Side-chain swaps in a nanobody against a DUF7674 domain protein

The binder covered a mostly helical surface, with some adjoining loop residues, on the DUF7674 domain-containing protein of Desulfosporosinus acidiphilus. All structures and outcomes below are a structural model's predictions, unverified by experiment.

Target sequence: MNSFVVNLLKSHGNEELKNRIFSFYEGMATSDDDDIRNVLQVTLLEYLGDDKEILNTAYRYMGIYTKRQSDEIERFLGRK

Starting nanobody sequence: QVQLVESGGGLVQAGGTLKLSCAASGSTKGIIAMAWYRQAPGKQRELVASIFIPGRIKYADSVKGRFTISKDNAENTLYLRMNSLKPEDTAVYYCKALKRIRHPLEFYWGQGTQVTVSS

Here is the predicted structure of the unmutated complex.
Amino acid sequence: MNSFVVNLLKSHGNEELKNRIFSFYEGMATSDDDDIRNVLQVTLLEYLGDDKEILNTAYRYMGIYTKRQSDEIERFLGRK
Amino acid sequence: QVQLVESGGGLVQAGGTLKLSCAASGSTKGIIAMAWYRQAPGKQRELVASIFIPGRIKYADSVKGRFTISKDNAENTLYLRMNSLKPEDTAVYYCKALKRIRHPLEFYWGQGTQVTVSS
Repeated sequence: MNSFVVNLLKSHGNEELKNRIFSFYEGMATSDDDDIRNVLQVTLLEYLGDDKEILNTAYRYMGIYTKRQSDEIERFLGRK
Repeated sequence: QVQLVESGGGLVQAGGTLKLSCAASGSTKGIIAMAWYRQAPGKQRELVASIFIPGRIKYADSVKGRFTISKDNAENTLYLRMNSLKPEDTAVYYCKALKRIRHPLEFYWGQGTQVTVSS
């Protein structure tokens, strides 16, 4: 999953698929289920921050709650 | 609210070993990551190692192969075993915790423990 999203973000085009994926992330980010938010934060967003350019690209597609949670992960790790 | 208490610092000769501990207490349910930071005199605080729960362990390049981060799940205690210590490792070492992000900025810091490496 994580490498697929990174490779997709590197590619030109596929804007509809990119938007669908990050809309799904936003649904996870706003979920009241602790386990769903944990998967987003610990697995998906933590991995996405490995490459600053990829994260900057992803930022263009993120909803506001996904952005906030990504920012907190990056601040925790000292990368922001 | 989470309390973090570091211990295990001290004075050690270059090439020596220390093991730092960070005991977490209070409302520890929901901690999803912990980390060690350090701050040398006149420098900004820098990440040394991090562990996500479950997930990945990461190290600063300057400590890879010499330092090992681990966590005791039963005791909510984070460890940093530091081998082959160098004078440039001299710093105050801080424990940091990230509690599940529902309200932004739930970071917790310990008070720090001094590590001094003499040549």

Residues are numbered sequentially along each chain, not by an antibody scheme. Every swap was made in the binder, on the best design so far, called the current lead.

Step 1. A33G removed the methyl group of a CDR1 alanine that rested against target F76. The variant ranked lower and was dropped. Glycine hardly reached the ring, and binder R102 lost its salt bridge to target D32. The methyl probably filled a small space beside F76.

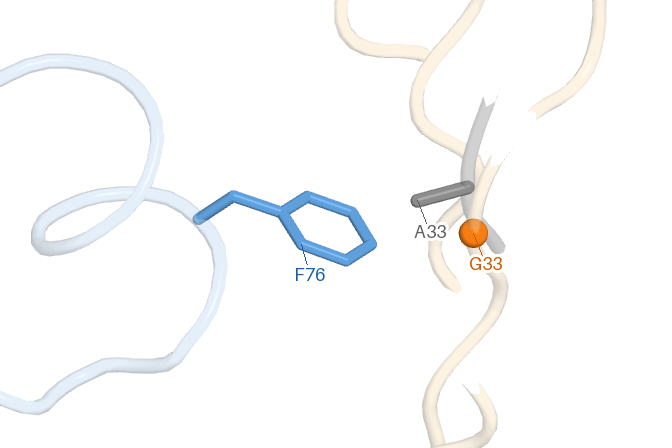
A33G beside target F76, with the old side chain in gray, the new one in orange and target residues in blue. The close-ups each come from a single predicted structure, whose polar contacts are dashed; only those that persist from model to model count as bonds in the text.

Step 2. R102G removed a CDR3 arginine that paired with target D32 but also lay near the positive target R37. The calculation favored the swap, and it became the current lead. The glycine backbone hydrogen-bonded to R37, and binder R100 gained a hydrogen bond to target Q41. Relief of charge repulsion, or a freer backbone, may have outweighed the lost salt bridge.

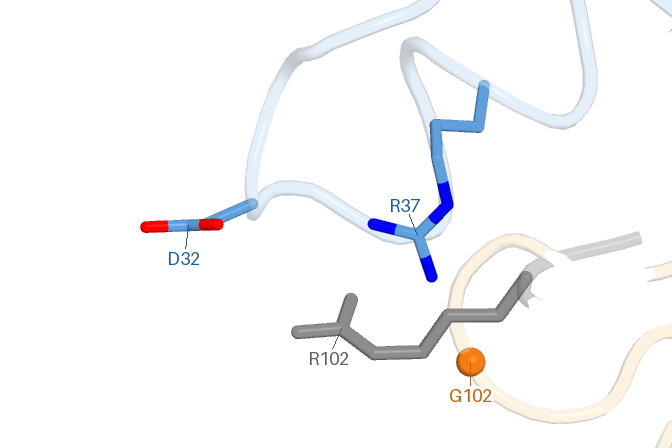
R102G with target D32 and R37.

Step 3. F107N replaced a CDR3 ring that lay against target E72, R75 and F76. The modelled interaction got stronger, and the swap was kept. Asparagine hydrogen-bonded to the side chain and backbone of E72 while still touching F76. Binder L98 also reached target I73, and binder R100 paired with target D34. A small amide apparently suited the acidic E72 better than a ring did.

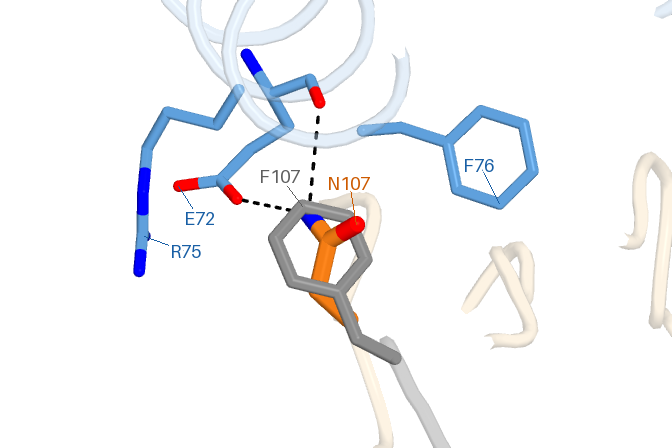
F107N with target E72, R75 and F76.

Step 4. R100Q neutralized a CDR3 arginine that paired with target D34, hydrogen-bonded to target N38 and Q41, and sat near the like charge of target R37. The ranking was essentially unchanged, so the current lead stayed. Glutamine hydrogen-bonded to R37, Q41 and the D34 backbone, which perhaps made up for the salt bridge.

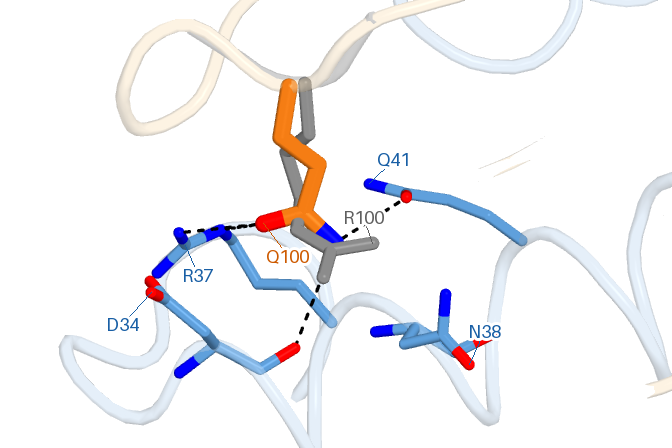
R100Q with target D34, R37, N38 and Q41.

Step 5. I32W, F52M and L105E changed a hydrophobic residue in each CDR. I32 had touched target V42; F52, target V42, E46, F76 and L77; and L105, target Q41, Q69, E72 and I73. The variant scored far below the current lead. No reliable binding pose emerged, so the cost of each swap could not be separated.

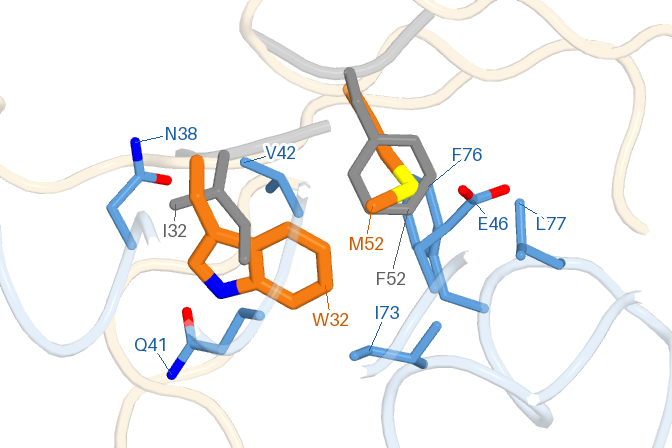
F52M and I32W with target residues including V42, E46, F76 and L77.

Step 6. I32N, S50W and G102E were applied together. I32 had rested on target V42, S50 in CDR2 had grazed target F76 and L77, and the G102 backbone had bonded to target R37. The calculation strongly disfavored the set and could not place the binder with confidence. Crowding by tryptophan or the loss of a nonpolar contact may have contributed.

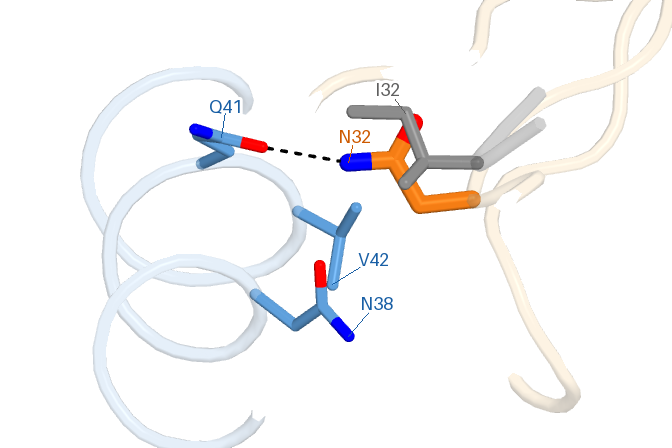
I32N with target N38, Q41 and V42.

Step 7. R100K kept the positive charge at the position that engaged target D34, N38 and Q41. The variant was predicted to bind much more weakly. Lysine touched Q41 but lost the salt bridge and hydrogen bonds, while remaining near the positive target R37. Since neutral glutamine had been tolerated, hydrogen bonding probably mattered more here than charge.

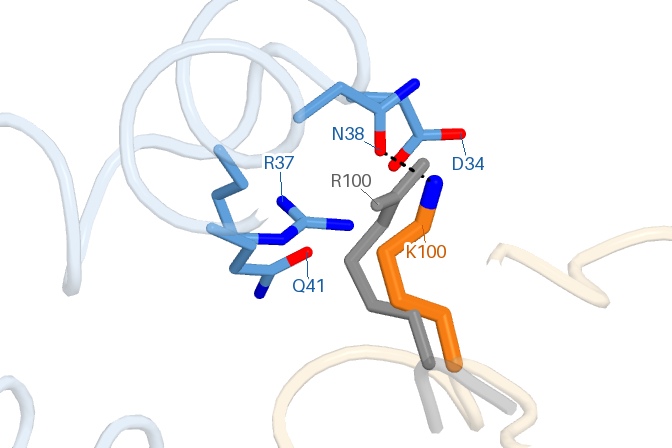
R100K with target D34, R37, N38 and Q41.

Step 8. S50V, G102S and N107R altered the serine near target F76 and L77, the glycine bonded to target R37, and the asparagine bonded to target E72. The design ranked far lower. Its position on the target was uncertain, leaving no contacts to explain the drop.

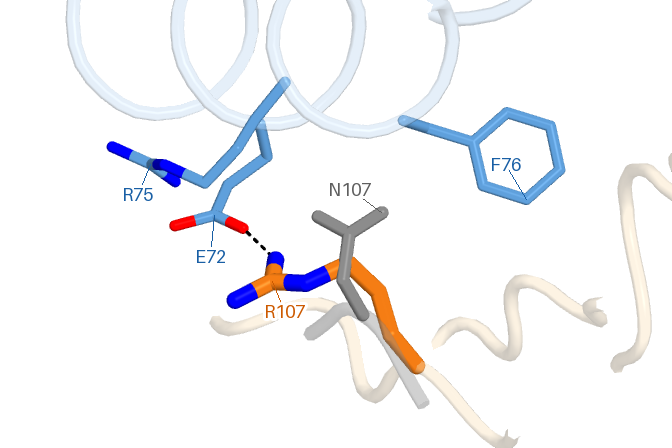
N107R with target E72, R75 and F76.

Step 9. L98I exchanged a CDR3 leucine, nestled against target E72, I73 and F76, for its isomer. The modelled interaction became much weaker, and no dependable pose was found. Isoleucine is similarly hydrophobic but branches closer to the backbone, so this site probably demanded a particular shape.

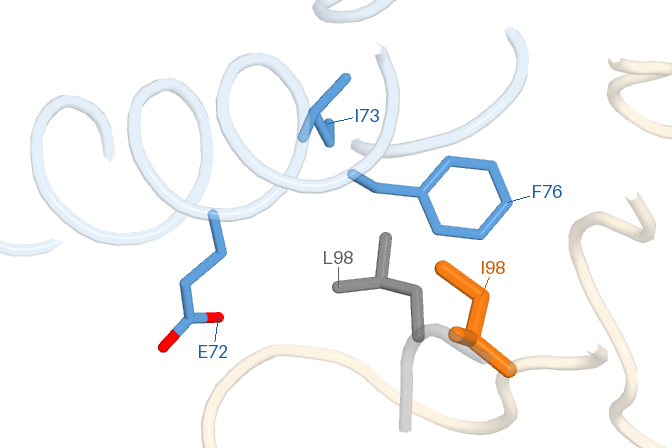
L98I with target E72, I73 and F76.

Step 10. K58M, K96Y and H103Q came next. K58 in CDR2 had paired with target D50. In CDR3, K96 had contacted target F76 and the R75 backbone, while H103 had met target A29, T30, Y65 and Q69. The combination was heavily disfavored by the calculation. With no trustworthy pose, the lost salt bridge was only one possible cause.

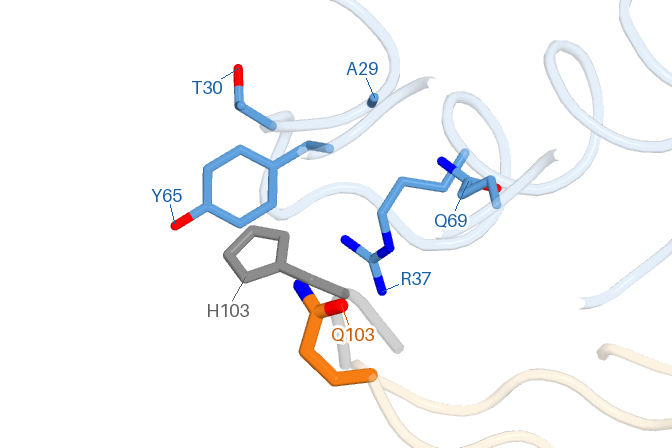
H103Q with target A29, T30, R37, Y65 and Q69.

Step 11. M34L, S50Y and L98N all lay around target F76, which M34 in CDR1 and S50 had only brushed and L98 had pressed against. The variant scored far below the current lead and had no convincing pose. Step 9 made the loss of L98 a plausible cause, although it was not isolated here.

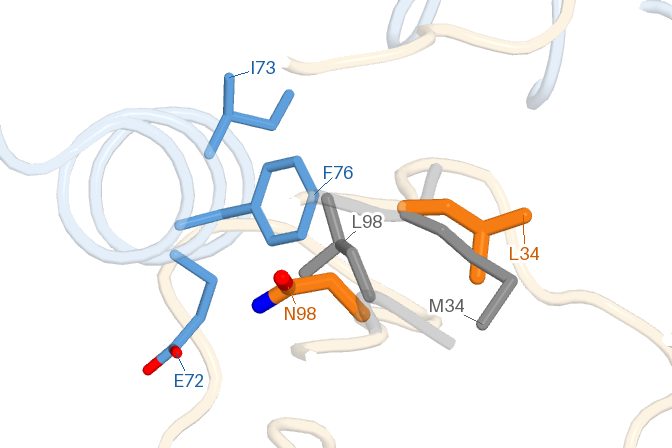
L98N and M34L, overlaid on the earlier design's pose, with target E72, I73 and F76.

Step 12. F52L shrank the CDR2 ring that spanned target V42, E46, F76 and L77. Predicted binding was much weaker. Leucine retained V42 and E46 but no longer reached F76 or L77, and framework L47 of the binder also lost target L77. The larger ring seemed necessary to bridge this hydrophobic patch.

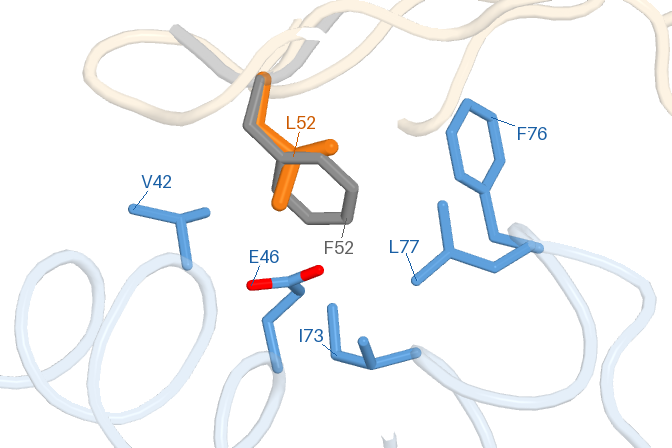
F52L with target V42, E46, I73, F76 and L77.

Step 13. R100Q, H103Y and P104G reworked CDR3. R100 had engaged target D34, N38 and Q41, H103 had met target A29, T30, Y65 and Q69, and P104 had made no lasting contact. The variant ranked higher and became the current lead, carrying all three swaps forward. Tyrosine kept the T30, Y65 and Q69 contacts and hydrogen-bonded to target D32. Q100 bonded to Q41 and the D34 backbone, and G104 grazed Q69. Because R100Q alone had been neutral, the gain probably involved the tyrosine, the more flexible glycine, or both.

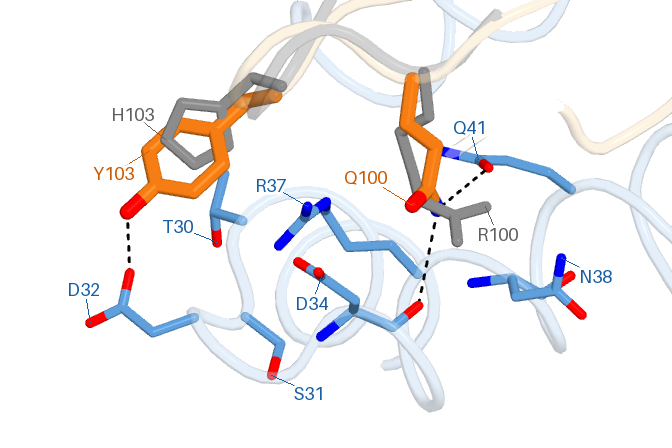
H103Y and R100Q with target residues including T30, D32, D34 and Q41.

Step 14. I32H, L105E and N107G replaced the isoleucine on target Q41 and V42, the leucine on target Q41, Q69, E72 and I73, and the asparagine bonded to E72. The modelled interaction weakened sharply. H32 and E105 formed hydrogen bonds to Q41 but gave up V42 and I73, respectively, and G107 made no steady contact. The new bonds apparently could not repay the lost packing, and E105 placed a negative charge against E72.

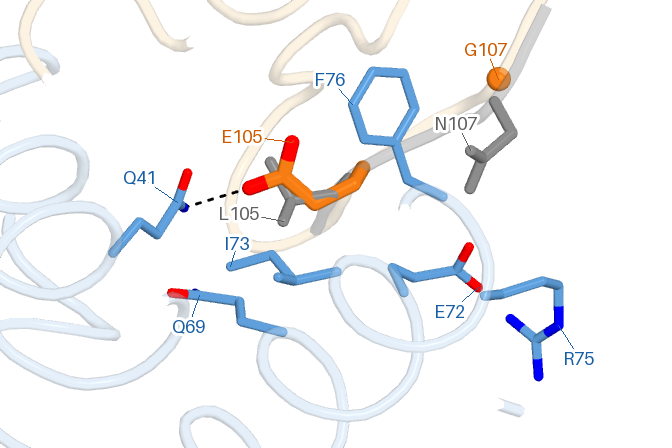
L105E and N107G with target residues including Q41, E72, I73 and F76.

Step 15. R56N, G102D and N107Y changed a CDR2 arginine paired with target E46 and D50, the glycine bonded to target R37, and the asparagine bonded to target E72. The design ranked far lower. N56 made only a hydrogen bond to E46, D102 found no stable partner, and Y107 lay against target R75. Each position lost polar interactions, and any of these losses could have mattered.

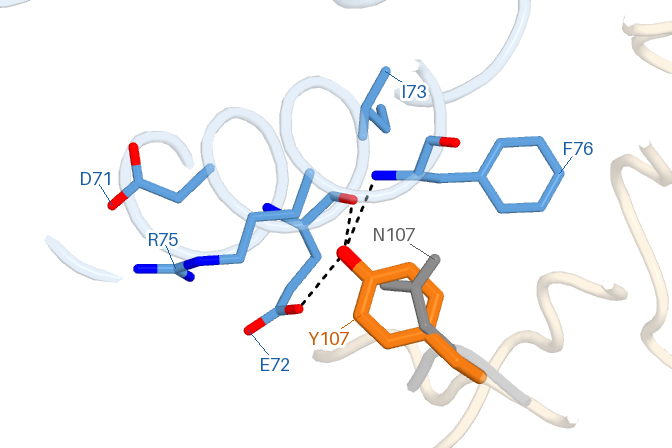
N107Y with target residues including E72, R75 and F76.

Step 16. S50F, F52L and R56F rearranged the rings in CDR2. S50 had grazed target F76 and L77, F52 had covered the patch from target V42 to L77, and R56 had paired with target E46 and D50. The calculation strongly disfavored the result. F50 reached target L45 and L77, but L52 held only V42, and F56 lay on E46 with no salt bridge. The added rings evidently did not rescue F52L, which had been costly alone.

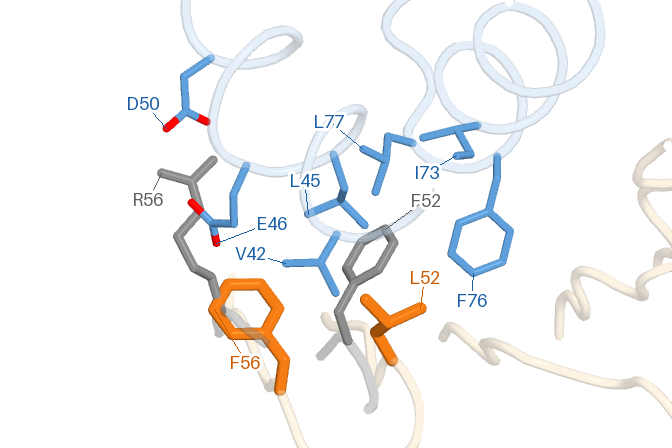
F52L and R56F with target residues including V42, E46, D50 and L77.

Step 17. P54S replaced a CDR2 proline that lightly touched target N38 and V42. The variant scored below the current lead. Serine contacted V42 and hydrogen-bonded to target E46, but binder R56 lost its E46 salt bridge, and binder I32 and F52 lost V42. Proline may have held the loop in a shape that served its neighbors.

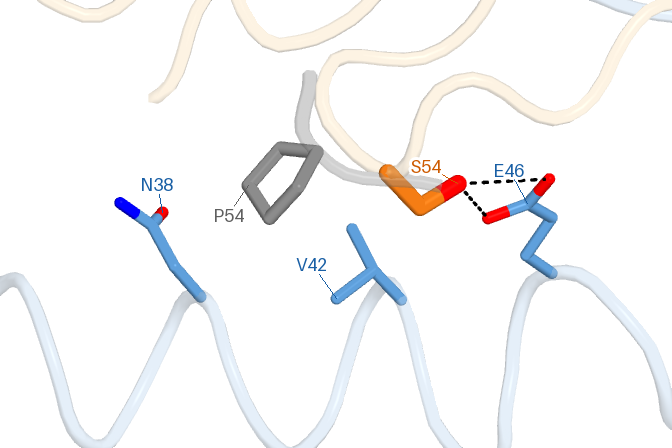
P54S with target N38, V42 and E46.

Step 18. I32V, S50T and Y103F made conservative changes. I32 had touched target Q41 and V42, S50 had lain near target L77, and Y103 had rested on target T30 and Y65 while bonding to target D32. The variant scored about level with the current lead and was not adopted. V32 kept V42, T50 packed against L77, and F103 kept the ring contacts without the D32 bond. That bond thus appeared dispensable, unless the other swaps compensated.

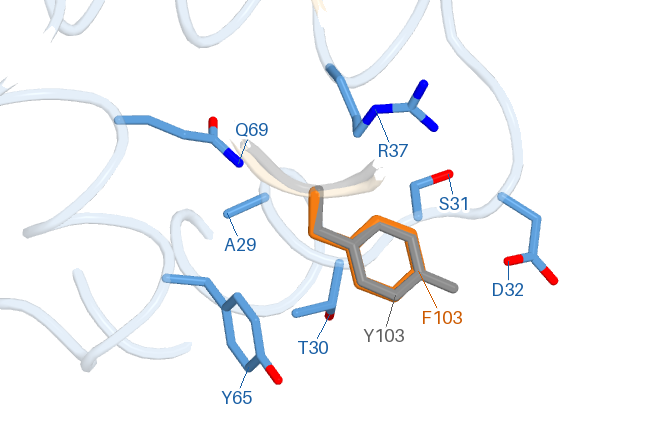
Y103F with target residues including T30, D32, Y65 and Q69.

Step 19. I53N put a polar residue at a CDR2 position that only skimmed target N38 and V42. Predicted binding was about the same, and the current lead was retained. Asparagine made no persistent contact, suggesting that this side chain contributed little.

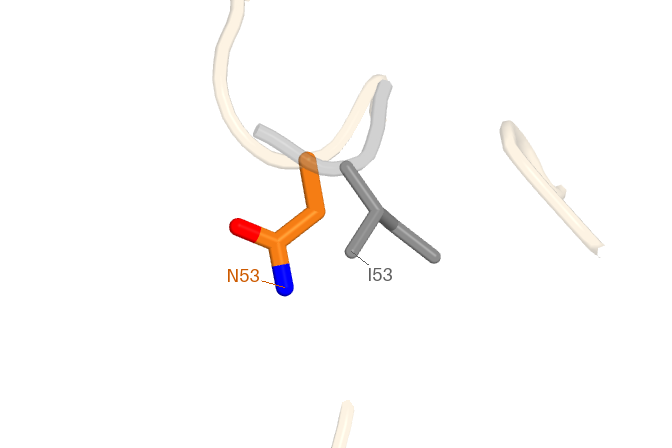
I53N, with no target residue close enough to be drawn.

The best design was the one from step 13, carrying R100Q, R102G, H103Y, P104G and F107N, all in CDR3. It ranked far above the starting nanobody, and its interface was predicted with confidence.

Final sequence: QVQLVESGGGLVQAGGTLKLSCAASGSTKGIIAMAWYRQAPGKQRELVASIFIPGRIKYADSVKGRFTISKDNAENTLYLRMNSLKPEDTAVYYCKALKQIGYGLENYWGQGTQVTVSS

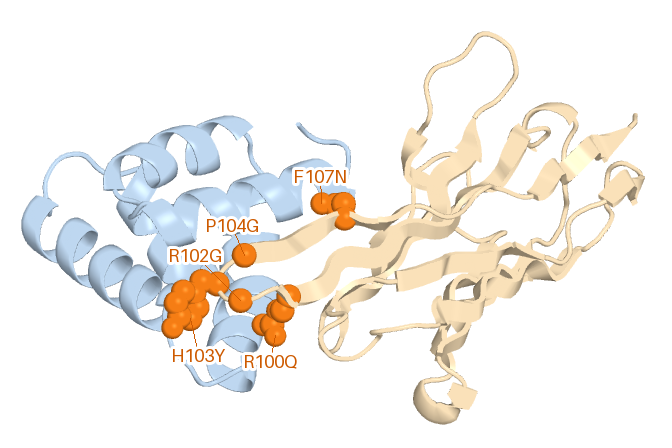
The final complex, with the target in pale blue, the binder in pale orange and side chains that differ from the start as orange spheres.

Overall, the predictions favored a close hydrophobic fit around target F76, I73, L77 and V42. On the binder, this meant phenylalanine at 52, leucine at 98 and alanine at 33, each supported by a single swap. A35, L47, L105 and an aliphatic residue at 32 completed the patch, while framework Y37 bonded to the target backbone at F76 and G78.

Around that patch, the calculation favored hydrogen-bonding groups: asparagine at binder position 107 for target E72, and glutamine or arginine at 100 for target Q41. It also favored glycine over arginine at 102, beside target R37. The best design kept an aromatic ring at 103 on target T30 and Y65, and R56 and K58 against the acidic target E46 and D50, although those positions were only changed in combinations.

The predictions argued against leucine at binder position 52, isoleucine at 98, glycine at 33, lysine at 100 and serine in place of P54. Bulky rings at 50 and glutamate at 105 appeared only in strongly disfavored combinations, so the case for avoiding them was less direct.